The binder covers a patch of a bacterial DUF362 domain-containing protein that is built mostly from loops, with a few helix and strand residues among them. Structures and binding effects alike are a model's predictions, and none has been measured.

Target sequence: MSRLPDRRKFLGRAALAAGAIGVLPRRLLSAPASLPADLVLVKGEPGPAVRRAISALGGMGRFVKPGQRVVLKPNMSFPTGVEAGATTHPEVVAEVARLVAEAGAKEILVADYPLRRPEVCVSRSGILEACARIPRTQVRFFAEEKFFEEVGVPRGKVLDRVKVLKPLLEADIYLNLPTAKTHGAVGVSLGLKNQMGLIWDRNAFHTRFDLGQAIADLASALKPQLTILDASRALVTGGPGGPGKVVWLHRMVAGVNPVEVDALGVTLTPWYDQVLRPDQVSHLRAARALGLGDLDPEKYRYQQVEG

Starting binder, 73 residues: MTKDEEAEKAFQRAKEVYEKAKANYGDPEKFKKYKIELYFLREEVQKRFDPDYDEQLTEIDQMIDEIEYKYNF

Modelled complex:
């Protein structure tokens, strides 16, 4: 449940003394400086930004309990390094994995079904090496149908069923770790689109379905406990795989509602040199129509943190 | 026909289909036909997960990105 407690500004409340002075059944409702955020925007470098984002969200222990099996889903679909902006920054993936291990996870699987040659993708992205010494962590790719199992999509408008990665279905916790980039078919590829690396039949999404609706339908079935959008760089032309123009934004958006993470992510930079509103992204409109989240970032209550 | 010859044939056809897609941005039915064919040709080249075809896959991916963007935006 997205909380809001809204309240006043999250930071200031003078305990307020204030008032009268001391008698304060005011309105308000005291604020929740101690309550964890459900959405955070961080300015900072990838590793420290992860730690600041997770701290603002209430710590990794909010999401991961000792003994759990955890799947991390970065983007490692292309055989390119940090500078290309097509894959999740390896420091983001590694720092998330470290925090998950510190929270006591029994098993941590960094998983993707790459679009390009998998062995090269996991190595050239830097993700394999960055995670190599993290306890209980494996980086694996899945490129055979036997690793996927069909599940229903009860709320799908165009997608009845989809073959989903078995380790994801078996996990206790799923954390989605997209990177920010363009995509010619949908304009922008963020967290909801990143989930296509968890399904077998993605060519069908492009050739048989309304792509925006199919991505939203998938999001109604695959629900990460947390989405952490790596916007340290954004590939603002030439996505999903590059090459293209890369802008170093030094930002991260993290939250419990994937639609809100993506909607806020759309506002971070122009895409294809165009300033986009979230409702101009077809899969976000479709997600809103399914009731998965609102597309009005100016109304969101989120923490902004600098590092 | 060897797997290498099949992949090369699919790649050459992909280049032809890309040009036909570009020629038809104004005709949604023809554009969709060529776009769908291009996605299947990509799949044909990709079946050969082989270093020799990595550059061809990159080129096909760029073709798809370009036609999708130009058609949609």
């Amino acid at each position: 449940m997205s909380r809001l407690p809204d309240r006043r500004k999250f930071l200031g409340r003078a305990a307020l003394a204030a008032g009268a002075i001391g008698v304060l059944p005011r309105r308000l409702l005291s604020a929740p400086a101690s309550l964890p955020a459900d959405l955070v925007l961080v300015k900072g470098e990838p590793g420290p930004a992860v730690r600041r984002a997770i701290s603002a969200l209430g710590g990794m222990g909010r999401f991961v309990k000792p003994g759990q099996r955890v799947v991390l889903k970065p983007n490692m679909s292309f055989p390119t390094g940090v500078e290309a902006g097509a894959t999740t920054h390896p420091e983001v993936v590694a720092e998330v994995a470290r925090l998950v291990a510190e929270a006591g996870a029994k098993e941590i699987l960094v998983a993707d079904y790459p679009l390009r040659r998998p062995e090269v993708c996991v190595s050239r992205s830097g993700i394999l090496e960055a995670c190599a010494r993290i306890p209980r962590t494996q980086v694996r790719f899945f490129a055979e149908e036997k690793f996927f199992e069909e599940v229903g999509v009860p709320r799908g408008k165009v997608l009845d069923r989809v073959k989903v990665l078995k380790p994801l279905l078996e996990a206790d916790i799923y954390l989605n770790l997209p990177t920010a980039k363009t995509h010619g078919a949908v304009g922008v590829s963020l967290g909801l689109k990143n989930q296509m690396g968890l399904i077998w039949d993605r060519n069908a999404f492009h050739t048989r379905f309304d792509l925006g609706q199919a991505i939203a339908d998938l999001a109604s079935a695959l629900k990460p406990q947390l989405t952490i959008l790596d916007a340290s760089r954004a590939l603002v032309t030439g996505g999903p795989g590059g090459p293209g123009k890369v802008v170093w934004l030094h930002r991260m958006v993290a939250g419990v509602n994937p639609v809100e993470v993506d909607a806020l992510g759309v506002t971070l930079t122009p895409w294809y040199d165009q300033v986009l509103r979230p409702d101009q992204v077809s899969h976000l409109r479709a997600a809103r129509a399914l009731g998965l989240g609102d597309l009005d970032p100016e109304k969101y209550r989120y923490q902004q943190v600098e590092g | 026909m060897t797997k290498d010859e099949e992949a090369e044939k699919a790649f050459q056809r992909a280049k032809e289909v890309y040009e036909k897609a570009k020629a038809n941005y104004g005709d949604p039915e023809k554009f969709k036909k060529y776009k769908i064919e291009l996605y299947f040709l990509r799949e044909e080249v990709q079946k050969r997960f082989d270093p020799d075809y990595d550059e061809q896959l990159t080129e096909i991916d760029q073709m798809i990105d370009e036609i999708e963007y130009k058609y949609n935006f």

The binder's second helix lies along the target's Asn203, His206 and Thr207. Its third helix runs from the target's Arg116 toward Gly184 and Tyr272. Each candidate is made from the working design, the best so far, and compared with it.

Problem. The binder's last residue, Phe73, rests on the target's Val186 and Gly187. Is Phe73 to Met likely to gain or lose affinity?

Solution. It is likely to lose affinity. Met73 only grazes the target's Gln274, and the binder also loses Asp54's salt bridge to Arg116 and Asp65's hydrogen bond to Tyr272. A flexible chain probably anchors this end less well than a flat ring.

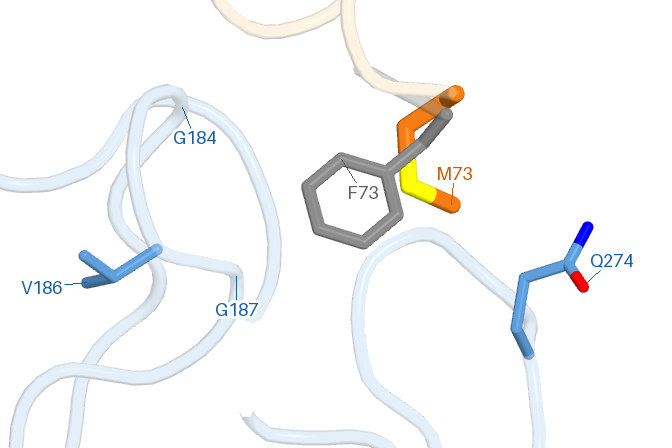
Phe73 to Met near the target's Val186, Gly187 and Gln274, with the old side chain gray, the new one orange and target residues blue. Dashes in these pictures mark polar contacts in a single prediction; some don't hold up in repeat predictions, and the text doesn't count them.

Problem. Lys35, in the binder's second helix, brushes the target's His206. Label Lys35 to Thr as a predicted gain, loss or neutral change in binding.

Solution. A large predicted loss. The model cannot place this candidate with confidence. So faint a contact hardly explains that, though threonine is short and branches near the backbone, which may unsettle the helix.

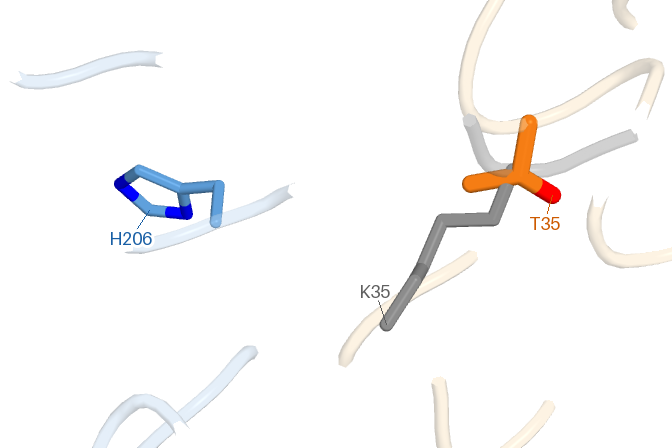
Lys35 to Thr beside the target's His206.

Problem. In the third helix, Thr58 hydrogen-bonds to the target's Arg116, and Asp65 to Tyr272 and the Gly184 backbone. With Thr58 to Ser and Asp65 to Glu, is the binder predicted to bind more tightly?

Solution. Yes, tighter binding is predicted, and this becomes the working design. Glu65 keeps both hydrogen bonds and also lies against the target's Gly238 and Gly239, while the binder's Asn72 gains a bond to the Gly184 backbone. Ser58 only skims Arg116, and the binder's Asp61 loses its salt bridge there. Glutamate's extra reach toward the exposed glycines is a plausible benefit, but neither edit is tested alone.

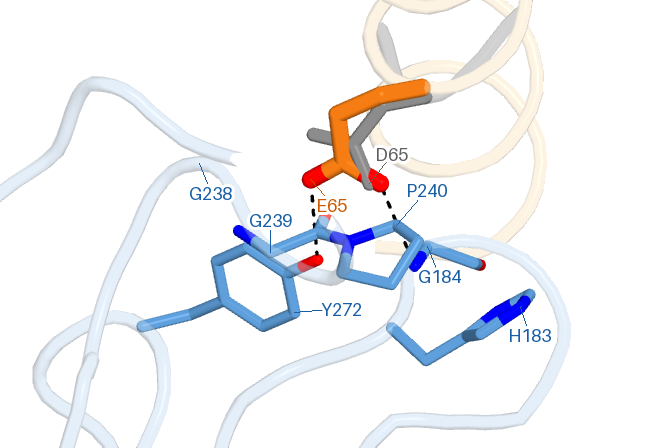
Asp65 to Glu among the target's Gly184, Gly238, Gly239 and Tyr272.

Problem. The binder's Asp54 forms a salt bridge with the target's Arg116, which Ser58 lightly touches. Would you expect Asp54 to Glu with Ser58 to Pro to loosen the hold?

Solution. Yes, the modelled hold loosens greatly. Pro58 sits against Arg116, but Glu54 has no salt bridge and Glu65 leaves the glycine pair. Proline lacks the backbone hydrogen a helix needs and may distort this one, although the longer acid could share the blame.

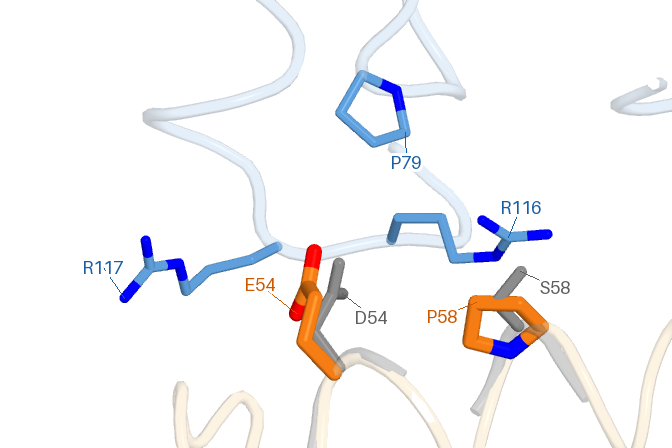
Asp54 to Glu and Ser58 to Pro near the target's Arg116 and Arg117.

Problem. The binder's Gln62 grazes the target's Gly242 and Pro243, and Phe73 now rests on Gly187 and Tyr272. If built, would a candidate with Gln62 to Arg and Phe73 to Leu beat the working design?

Solution. Probably not; it is predicted to fall far short. The binder shifts, and neither new residue keeps a steady contact. Losing the ring may again matter, though Arg62's effect cannot be separated out.

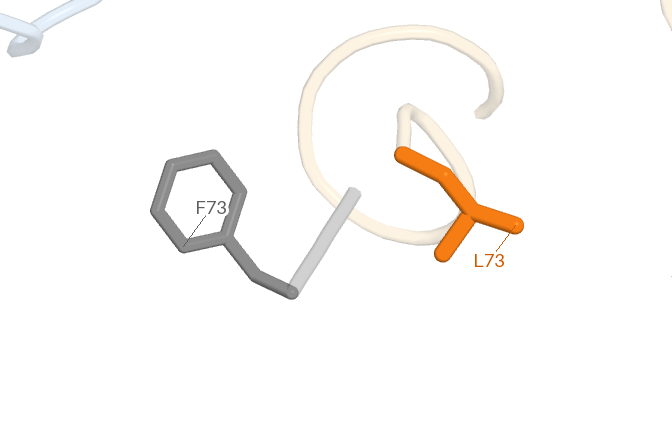
Phe73 to Leu, with the earlier binder overlaid on the new pose and no target residue near enough to draw.

Problem. The binder's Gln46 lies at the edge of the target's Pro114 and Leu115, and Asp61 brushes Phe78 and Arg116. Is Gln46 to Glu with Asp61 to Phe likely to gain or lose affinity?

Solution. A loss is likely. Phe61 nestles against Phe78, Leu115 and Arg116, and Glu46 just reaches Leu115, but the binder's Arg42 loses its hydrogen bond to the Leu115 backbone. The added packing may not repay that bond and the removal of an acid near an arginine.

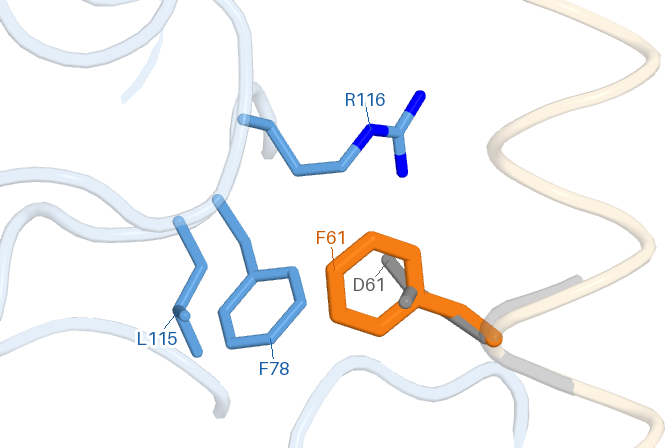
Asp61 to Phe beside the target's Phe78, Leu115 and Arg116.

Problem. Ile36, in the second helix, leans on the target's Thr207. Is Ile36 to Pro a predicted gain, loss or neutral change?

Solution. A predicted loss. Pro36 still meets Thr207, while the binder's Phe40 slips off it, Lys35 gains a bond to the His206 backbone and Asp61 regains its salt bridge. These mixed changes settle little; the likelier cost is proline straining the helix.

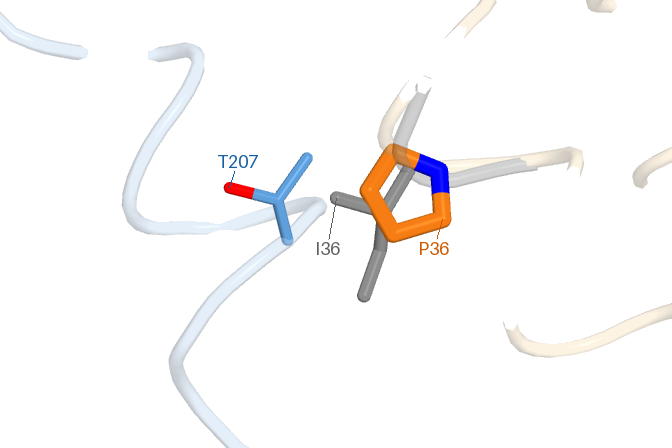
Ile36 to Pro beside the target's Thr207.

Problem. The binder's Tyr39 covers the target's His206 and Thr207, hydrogen-bonding to His206 and, through its backbone, to Asn203. Asp54 pairs with Arg116. Is tighter binding predicted for Tyr39 to Gln with Asp54 to Ala?

Solution. No, predicted binding is much weaker, and no reliable pose emerges. Glutamine lacks tyrosine's broad ring and alanine cannot form a salt bridge, so either edit could remove an anchor.

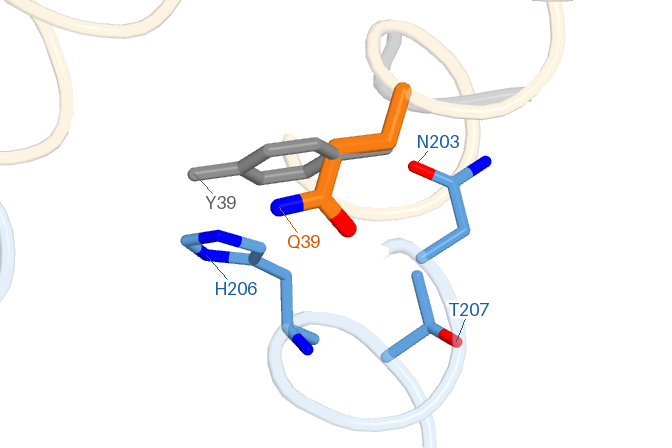
Tyr39 to Gln, overlaid on the working design's pose, near the target's Asn203, His206 and Thr207.

Problem. Tyr39 sits on the target's His206 and Thr207, and Gln46 skims Pro114 and Leu115. Would you expect Tyr39 to Gln with Gln46 to Tyr to loosen the binder's hold?

Solution. Yes, it is expected to loosen sharply, again with no trustworthy placement. Gln39 is common to both candidates, which suggests that the ring matters, but a bulky Tyr46 might also crowd the target's loop.

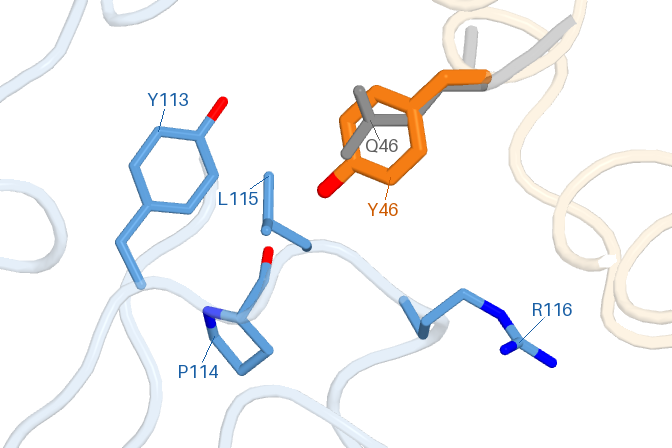
Gln46 to Tyr, overlaid on the working design's pose, beside the target's Pro114, Leu115 and Arg116.

Problem. Gln46, late in the second helix, has only light contact with the target's Pro114 and Leu115. If built, would Gln46 to Gly beat the working design?

Solution. Probably not; the prediction puts it far behind. Gly46 makes no lasting contact, although the binder's Phe49 gains one with Arg116. The contacts explain little, and glycine's flexibility may weaken the helix.

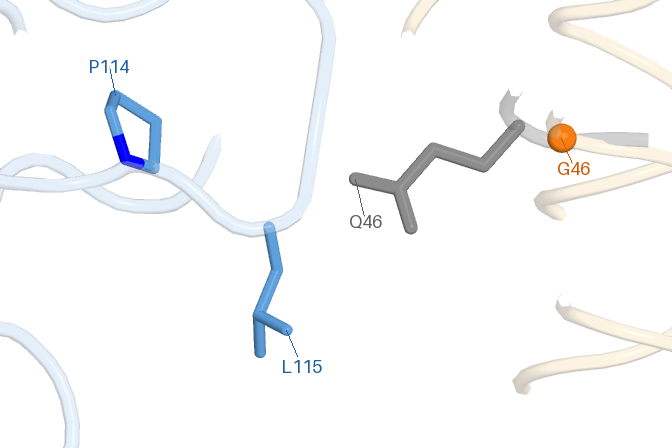
Gln46 to Gly near the target's Pro114 and Leu115.

Problem. The binder's Ile36 rests against the target's Thr207. Is Ile36 to Ala likely to gain or lose affinity?

Solution. Likely neither; affinity probably holds, and the working design keeps Ile36. Ala36 still touches Thr207, and several neighboring contacts change just as they do with proline. That suggests this position needs a helix-friendly backbone more than a large side chain.

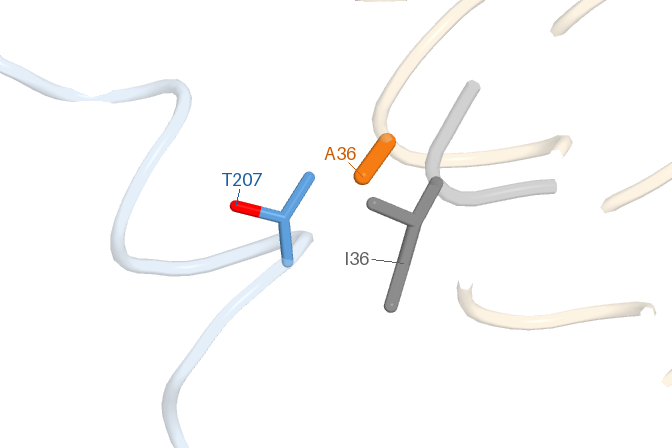
Ile36 to Ala beside the target's Thr207.

Problem. The binder's Glu43 hydrogen-bonds to the target's Asn203, while Glu65 spans Gly184, Gly238, Gly239 and Tyr272. Label Glu43 to Gln with Glu65 to Asp as a predicted gain, loss or neutral change.

Solution. A large predicted loss, with no dependable pose. Aspartate may fall short of the glycine pair, but the starting binder docks with Asp65. Neutralizing Glu43, or the combination of edits, may therefore be responsible.

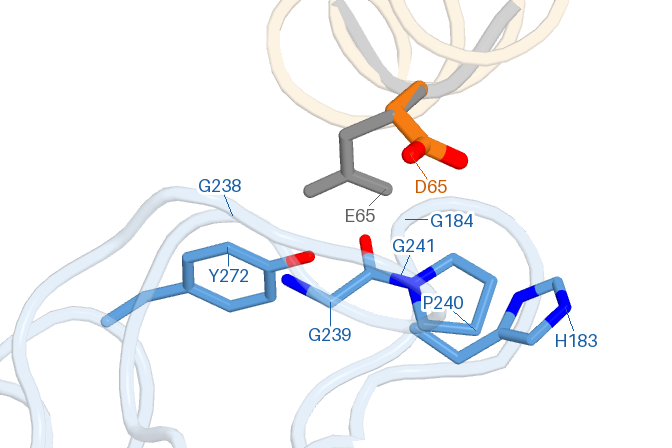
Glu65 to Asp, overlaid on the working design's pose, among the target's Gly184, Gly238, Gly239 and Tyr272.

Problem. Glu68, in the third helix, lies across the target's Gly184 and Ala185. Is Glu68 to Asp predicted to bind more tightly?

Solution. No, computed binding is far weaker. Asp68 touches the same residues and Asp61 regains its salt bridge, but Glu65 loses Gly238 and Gly239. With charge unchanged, aspartate's shorter reach or poorer fit to a helix probably alters how this segment sits.

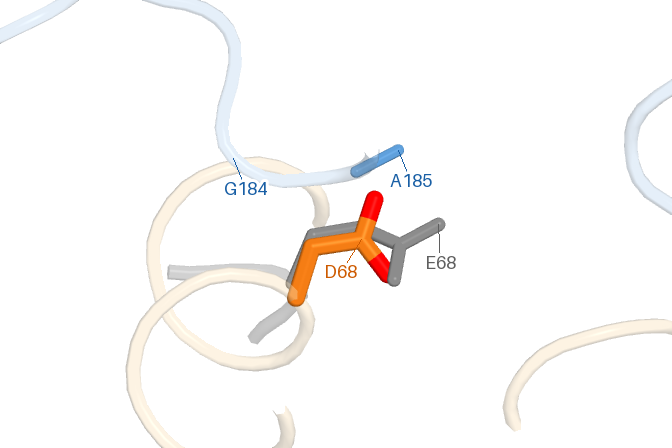
Glu68 to Asp beside the target's Gly184 and Ala185.

Problem. The binder's Leu57 grazes the target's Arg116, and Tyr69 presses against Tyr272. Would you expect Leu57 to Tyr with Tyr69 to Ile to loosen the hold?

Solution. Yes, considerably, in the model. Tyr57 lies against Arg116 and Ile69 still meets Tyr272, yet Arg42 loses its bond to Leu115 and Glu65 leaves the glycine pair. Either change of shape could nudge the helix out of position.

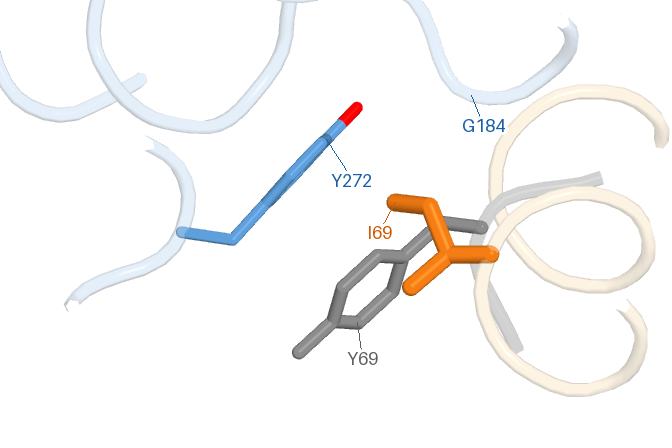
Tyr69 to Ile near the target's Gly184 and Tyr272.

Problem. In the working design, Lys35 has no steady contact with the target. If built, would Lys35 to Arg beat it?

Solution. Most likely yes, by prediction, and this becomes the working design. Arg35 hydrogen-bonds to the backbone of the target's His206. The binder's Asp54 now lies against Arg117, while Tyr39 gives up its backbone bond to Asn203. Arginine's long reach and several hydrogen-bond donors probably suit an exposed backbone carbonyl.

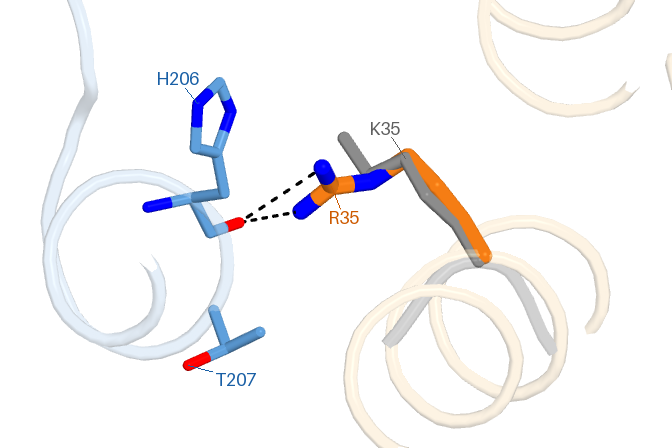
Lys35 to Arg beside the target's His206 and Thr207.

Problem. The binder's Phe40 rests on the target's Thr207, and Asp54 now forms its salt bridge with Arg117. Is Phe40 to Leu with Asp54 to Tyr likely to gain or lose affinity?

Solution. It is likely to lose a great deal. Leu40 makes no steady contact, and Tyr54 settles on the target's Pro79 and Arg116 without a charge to offer. Both losses plausibly contribute.

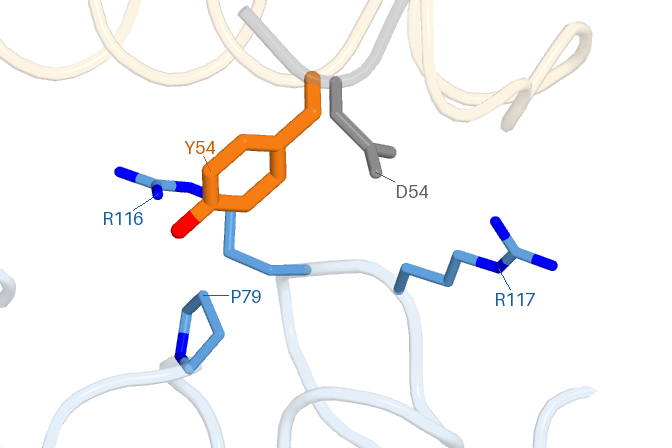
Asp54 to Tyr near the target's Pro79, Arg116 and Arg117.

The best design overall carries Lys35 to Arg, Thr58 to Ser and Asp65 to Glu. It is predicted to bind far better than the starting binder, with a confidently modelled interface.

Final sequence: MTKDEEAEKAFQRAKEVYEKAKANYGDPEKFKKYRIELYFLREEVQKRFDPDYDEQLSEIDQMIEEIEYKYNF

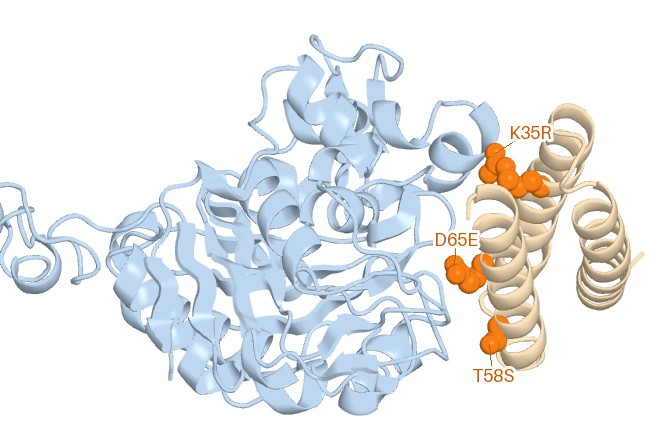
The final complex, with the target pale blue, the binder pale orange and side chains that differ from the start as orange spheres.

The predictions favor a binder that holds three parts of this target. Along the target's Asn203, His206 and Thr207, they favor Arg35 reaching the backbone, rings at 39 and 40, and Glu43 bonding to Asn203; position 36 accepts isoleucine or alanine. At the target's Leu115, Arg116 and Arg117, they favor Arg42 bonding to the backbone and Asp54 and Asp61 pairing with the arginines. Around the target's Gly184, Gly238 and Tyr272, they favor long acids at 65 and 68 and rings at 69 and 73. Only positions 35, 36, 46, 68 and 73 are edited alone, so the other preferences are less certain.

The predictions discourage proline or glycine in the contacting helices, shortened glutamates, and trading a paired acid for bulk. Even lightly touching positions such as 35 and 46 call for care, probably because they help keep the helix in shape.